Substitutions in a minibinder against a coffee germin-like protein

The target was a germin-like protein from Coffea arabica.

Target sequence: MNLNDYPCKNPSDATSDDFCYKGFMNDNKVFNIYGLSISQATANNFPGLNSLGISMIQAELLKGGVVRPHTHPRASELVVCTKGRILVGFVTTDSVFLYKILKPKMVFVIPQAMLHMVINVGKGNALLYAKLQQSKSRSLFNSTPSVPDAA

Starting minibinder sequence: MAKKLKKKLLKEMKKSIKKRSKSATKEYTKRAYRLYKLFKKIIEDFEDPIILLAIARVFFEMLDELFEEDRRRRRRRRR

Structure prediction before any mutation:
Amino acid sequence: MNLNDYPCKNPSDATSDDFCYKGFMNDNKVFNIYGLSISQATANNFPGLNSLGISMIQAELLKGGVVRPHTHPRASELVVCTKGRILVGFVTTDSVFLYKILKPKMVFVIPQAMLHMVINVGKGNALLYAKLQQSKSRSLFNSTPSVPDAA
Amino acid sequence: MAKKLKKKLLKEMKKSIKKRSKSATKEYTKRAYRLYKLFKKIIEDFEDPIILLAIARVFFEMLDELFEEDRRRRRRRRR
């Protein structure tokens, strides 16, 4: 609301709401043909993330739902399972497939640029959150976070 | 028991590798069979047809990515 293209405020103008994201409380989820509903907290809709080089994903998977194999060329990822059972894995640069089945509270790391996937292998819906962190050269002011869209 | 479905899916996975290996490098064919061995073990842990089909779908998509990388590397070497 000032001279900048994003909610960059003077410190005296900042509020607690700038740093709190409520968008994951959405009760009207839409699932695609892969049984996936995905919601993203990025600088575009979460002002507190601006220039920090991080983003967050909430994904819900119907039974047998998948996040199709994909990469984040400029980001690494932490995945936490909060509900159900999910198979999460990635392929190393040596073409080795590494995976775990995550139950609630288990965390799995996906190194930058690794081809990875998720499968809901549980009996009902699964819920996970992921933090993506963009690789940094020397600054926290990365204006273009790489947040891939799983279709 | 989903015994018949597992057998069919494993057969289709091997068939796909065999077909695609005709135009692939030896290295990437070996990587594809390694992936198959792991997914075979994963499939054996489940009985639900919905879950088995999801696992197989992911396998075939990963196989596509593997052989596409093989093609890209070969094109780069020929330049």

All structures and outcomes described here were computed rather than measured, and real binding may differ.

Round 1 introduced F39Y/I42K/I51F/L66F. In the binder's second helix, F39 lay against target F97, and I42 against target L87 and Y99. In its third helix, I51 touched target V121, while L66 had no steady partner. The variant's predicted affinity came out far behind that of the starting sequence, which remained the working design. The variant could not be placed reliably on the target. A charged lysine among nonpolar neighbors was one plausible cause, but the four effects could not be separated.

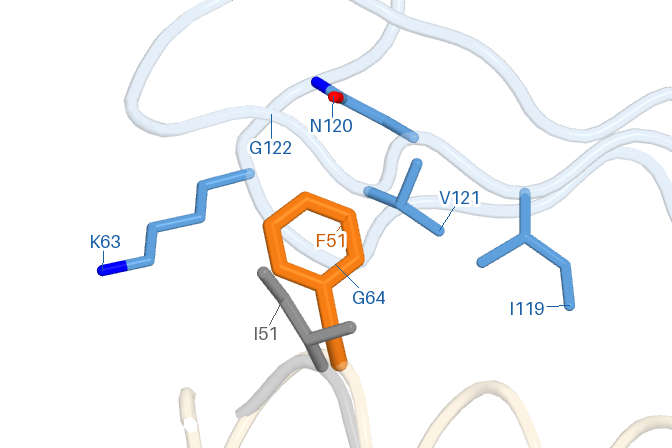
I51F overlaid on the earlier pose near target I119 and V121, with the old side chain gray, the new one orange and target residues blue. Here and below, any dashes link polar atoms that lie close in one sampled model; a bond that most other predictions lack is treated as absent in the text.

Round 2 tried R31I/F46V/D48N/E61I. Binder R31, in the second helix, hydrogen-bonded to target S95, and F46, in the following loop, touched target V121. Binder D48 (loop) and E61 (third helix) formed salt bridges with target K63 and R68, respectively. The set was expected to weaken the complex greatly and was dropped. No dependable binding arrangement emerged, perhaps because several polar links and an aromatic contact were disturbed at once.

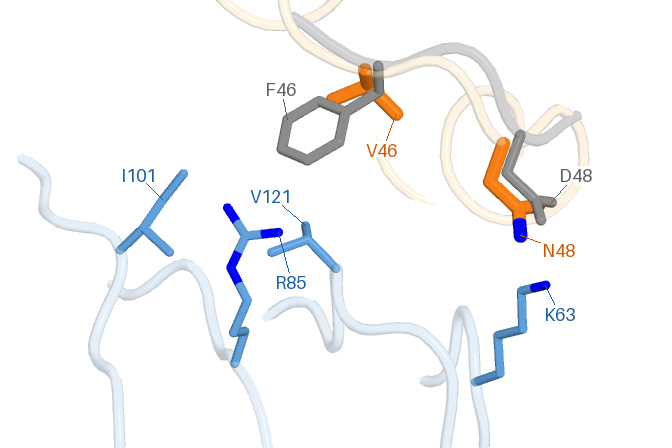
F46V and D48N overlaid on the earlier pose near target K63, I101 and V121.

Round 3 made the single substitution I42W, at the second-helix position touching target L87 and Y99. With tryptophan introduced, predicted affinity rose, and the variant became the working design. W42 kept both partners, reached target F97 and M117, and hydrogen-bonded to Y99. Its broad ring probably covered this hydrophobic stretch of strands more fully than isoleucine had. Binder L38 and M62 also gained contacts with target Y99 and L115, respectively, while binder F39 and I55 loosened theirs.

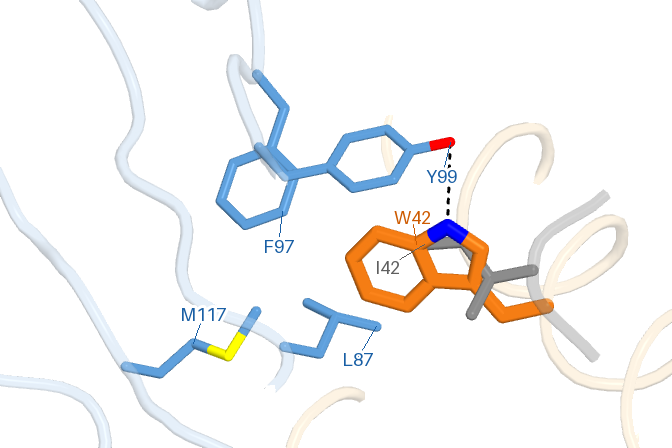
I42W among target L87, F97, Y99 and M117.

Round 4 tested E61M, replacing the glutamate that rested against target R68 and P69 and paired with the arginine's charge. The mutant's modelled binding was greatly diminished, and it was set aside. M61 touched target Y34 instead, and binder M62 and E65 both lost target L115. The salt bridge had probably helped hold this part of the third helix in position.

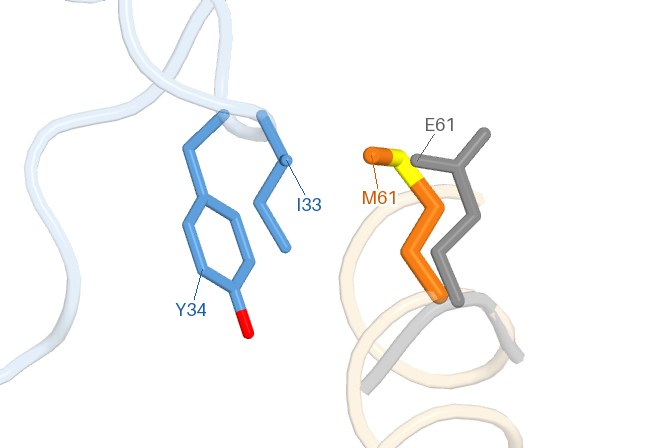
E61M near target I33 and Y34, with the old binder overlaid on the new pose.

Round 5 combined R34T/I50Q/R57F/E65V. Binder R34, in the second helix, only grazed target S95; in the third helix, I50, R57 and E65 touched target K63, Y34 and L115, respectively. The combination was predicted to strengthen binding, and all four substitutions joined the working design. T34 made no lasting contact, Q50 and V65 kept their predecessors' partners, and F57 touched target V66 as well as Y34. Nonpolar side chains at 57 and 65 plausibly suited these neighbors better than charged ones, although no substitution could be credited alone.

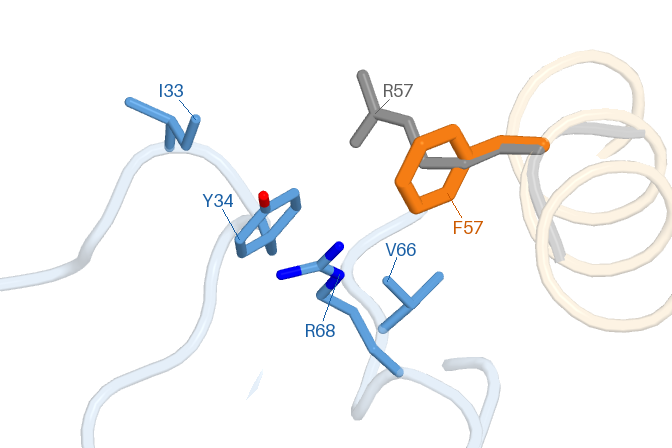
R57F beside target I33, Y34, V66 and R68.

Round 6 introduced I55V, shortening a third-helix residue that by then only brushed target I119. The predicted verdict was no appreciable difference, so I55 stayed. Valine brushed the same residue, while binder F46 gained target L87 and binder L35 lost target F97. So marginal a contact apparently had little need of the extra methyl group.

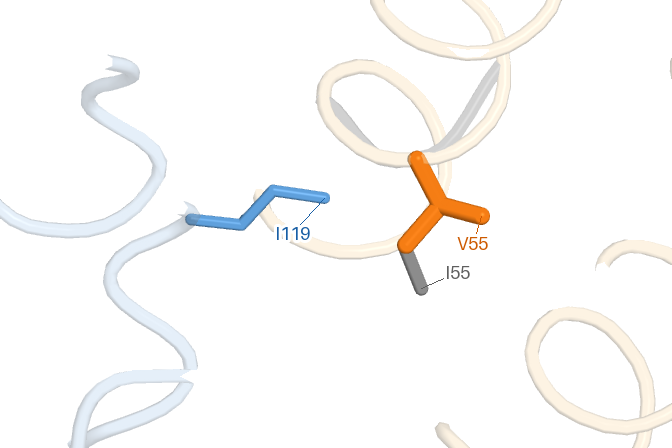
I55V beside target I119.

Round 7 tried F39L/I51A/I55F/M62F. Binder F39 and I55 lightly touched target F97 and I119, respectively, and I51 met target V121. M62, in the third helix, sat among target P69, F97 and L115. Set against the working design, the variant came out far behind in computed affinity and was discarded. Its position on the target was uncertain. Lost packing at 51 or crowding by the new rings might have contributed.

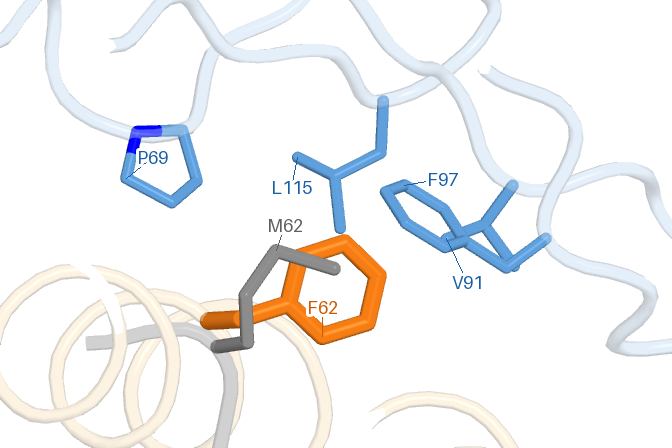
M62F near target P69, V91, F97 and L115.

Round 8 made E61D, shortening the acidic side chain that met target R68 and P69. This was expected to leave the strength of the complex about unchanged, and E61 was retained. Aspartate preserved the salt bridge and the proline contact, and binder F57 gained contact with target R68. Together with E61M, this suggested that negative charge mattered more here than length.

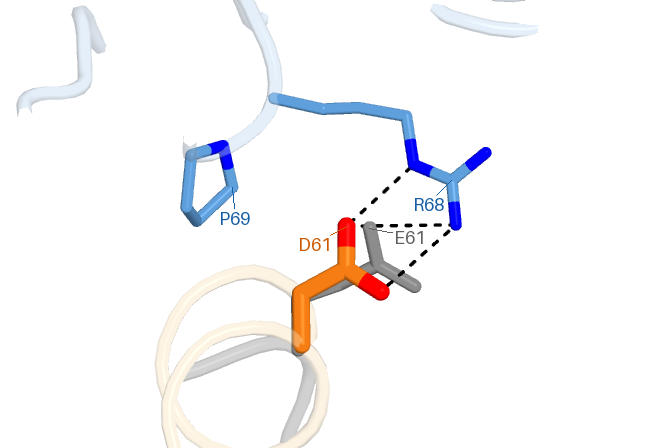
E61D beside target R68 and P69.

Round 9 tested L38Q in the second helix, where leucine lay against target F97 and Y99. With glutamine introduced, predicted affinity held steady, and the working design kept L38. Q38 touched both rings, suggesting that a polar side chain of similar size could supply the packing. Binder R31 lost its hydrogen bond to target S95, while binder T34, L35 and F39 gained contacts that may have compensated.

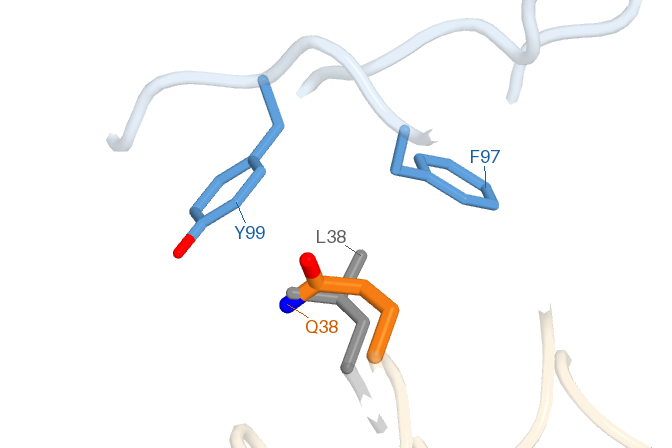
L38Q beside target F97 and Y99.

Round 10 introduced W42I/F57R/M62L/V65E. Binder W42 spanned target L87, F97, Y99 and M117, and F57 covered target Y34 and V66. M62 touched target P69, F97 and L115, sharing the last with binder V65. Predicted binding of the mutant was sharply diminished, and it was not kept. L62 and E65 retained their predecessors' partners, but I42 lost target F97 and M117, and R57 lost target V66. Giving up the reach of the two aromatic side chains was a likely cause, consistent with rounds 3 and 5.

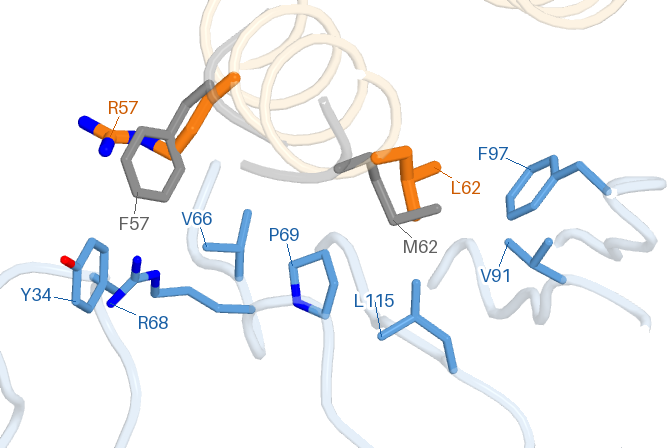
M62L and F57R near target Y34, V66, P69, F97 and L115.

Round 11 combined K41A/I51L/A54V/F57V. Binder K41, in the second helix, had no regular partner. Along the third helix, I51 met target V121, A54 met target G64, and F57 met target Y34 and V66. These substitutions were predicted to weaken binding severely and were rejected. No reliable pose was found. Valine at 54 may have obstructed a close approach to the glycine, while valine at 57 offered less surface than a ring.

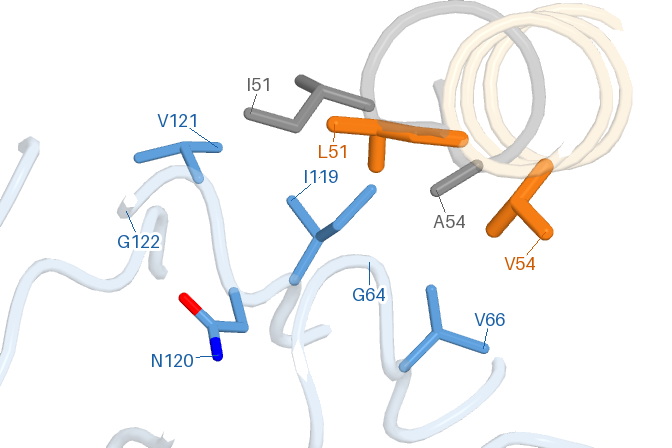
A54V and I51L near target G64, V66, I119 and V121.

Round 12 made D48E, lengthening the loop residue that lay against target K63 and formed a salt bridge with it. The prediction was essentially a tie, and D48 stayed. Glutamate kept the salt bridge without the close packing, presumably because a loop and a flexible lysine could accommodate the added length.

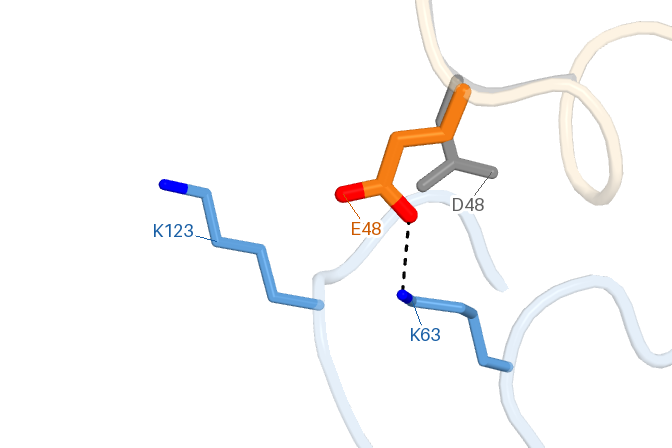
D48E near target K63 and K123.

Round 13 tried D48S, removing the charge that paired with target K63. The variant's computed affinity came out about even with that of the working design, which was left as it was. Serine hydrogen-bonded to the lysine, so a neutral polar partner appeared sufficient there.

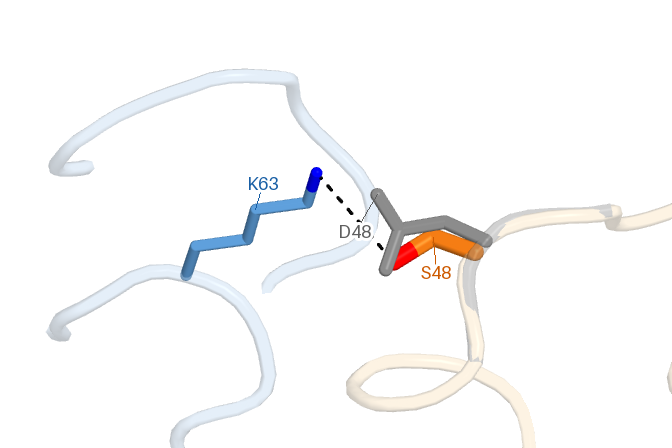
D48S beside target K63.

Round 14 tested M62Q, at the methionine lying among target P69, F97 and L115. The substitution was expected to weaken the complex greatly, and M62 was retained. Glutamine touched only target P69, and the binder shifted on the target. Because the two side chains are similar in length, the likely difficulty was a polar amide in a hydrophobic site.

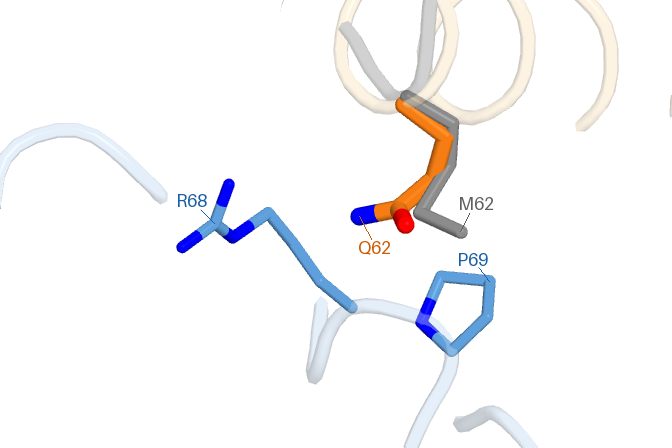
M62Q near target R68 and P69, with the old binder overlaid on the new pose.

Round 15 introduced F39Y/I51K/A54G/F57Y. Binder F39 skimmed target F97, I51 and A54 met target V121 and G64, respectively, and F57 lay on target Y34 and V66. With these changes, predicted affinity fell steeply, and none was carried forward. The variant had no trustworthy placement. A charge facing valine and a helix-destabilizing glycine were both reasonable suspects.

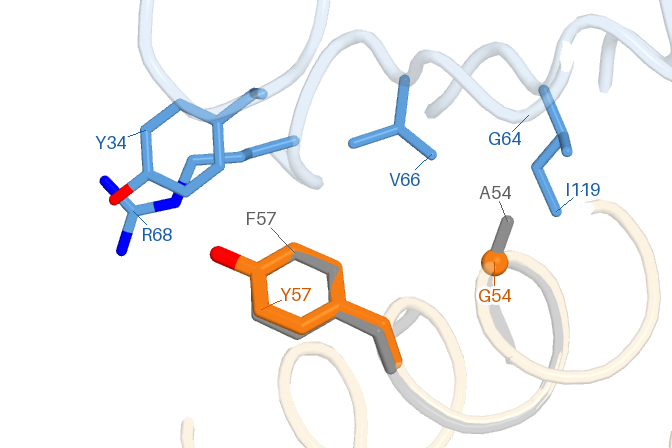
F57Y and A54G overlaid on the earlier pose near target Y34, G64 and V66.

Round 16 combined L38F/W42M/I55E/M62F. Binder L38, W42 and M62 all touched target F97 and its neighbors, while I55 grazed target I119. Modelled binding was roughly preserved, and the working design stood. M42 lacked tryptophan's contact with target M117, but F62 reached target M117 and V91 while keeping methionine's partners. F38 met target V96 and F97, and E55 lay against target I119. Elsewhere, contacts were gained around target S95 and lost at target G64 and V66. Gains and losses may have balanced, with the larger residue at 62 offsetting the smaller one at 42.

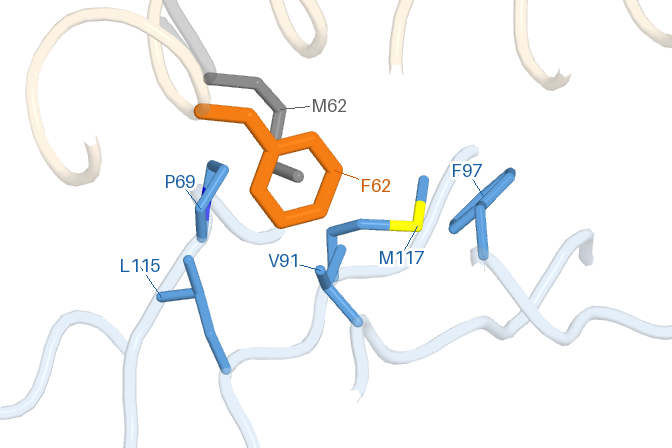
M62F among target P69, V91, F97, L115 and M117.

Round 17 tried R31Q/F39M/I55L/V58I. Binder R31 hydrogen-bonded to target S95, F39 and I55 made glancing contact with target F97 and I119, and V58, in the third helix, sat against target V66, M117 and I119. The set was predicted to weaken binding and was not adopted. Q31 kept the hydrogen bond, M39 had no stable partner, L55 settled against target I119, and I58 added target P69. Binder M62, however, lost target L115. Extra bulk at 58 may have nudged the helix, but the contacts did not clearly explain the result.

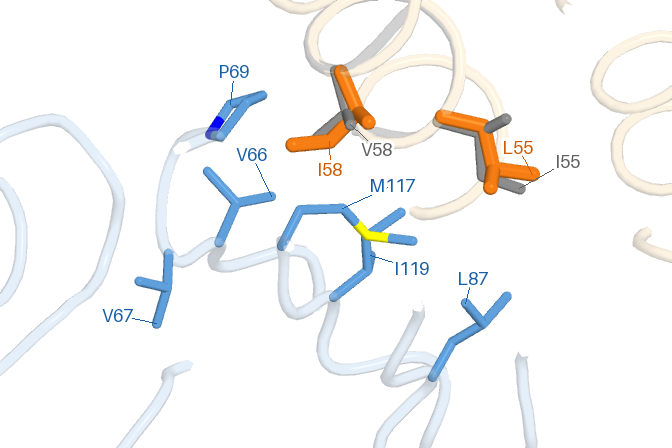
V58I and I55L near target V66, P69, M117 and I119.

The best design overall came from round 5. It carried R34T/I42W/I50Q/R57F/E65V and was predicted to bind far better than the starting sequence, with a confidently modelled interface.

Final minibinder sequence: MAKKLKKKLLKEMKKSIKKRSKSATKEYTKRAYTLYKLFKKWIEDFEDPQILLAIAFVFFEMLDVLFEEDRRRRRRRRR

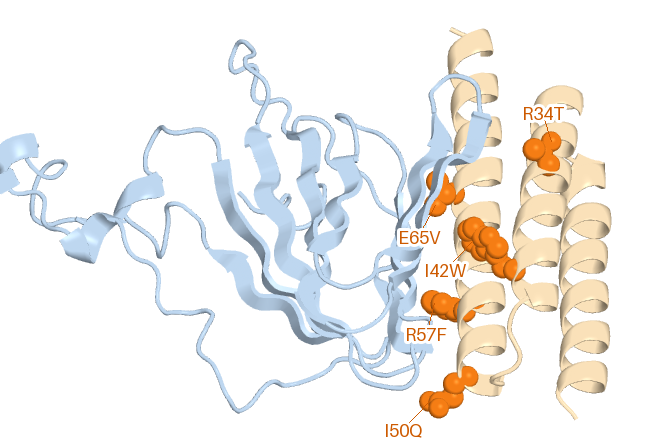
The whole final complex, with the target pale blue, the binder pale orange and side chains that differ from the start shown as orange spheres.

The predictions favored broad nonpolar coverage of target L87, F97, Y99, L115 and M117, supplied chiefly by binder positions 42 and 62. Tryptophan at 42 was the only substitution to give an improvement by itself. Position 62 suited a large hydrophobic side chain: methionine or, in one combination, phenylalanine. An acidic residue at binder 61, either glutamate or aspartate, was favored opposite target R68. Binder F57 and V65 belonged to a favorable combination and, with V58, extended the nonpolar face. There was more freedom at binder 38 and 55, and at 48, where either acid or serine could partner target K63.

The predictions argued most directly against removing the charge at binder 61 or placing a polar amide at 62. They also suggested keeping binder I51 against target V121 and the small A54 against target G64. Every variant altered at either position lacked a reliable pose, although each carried other substitutions that may have shared the blame.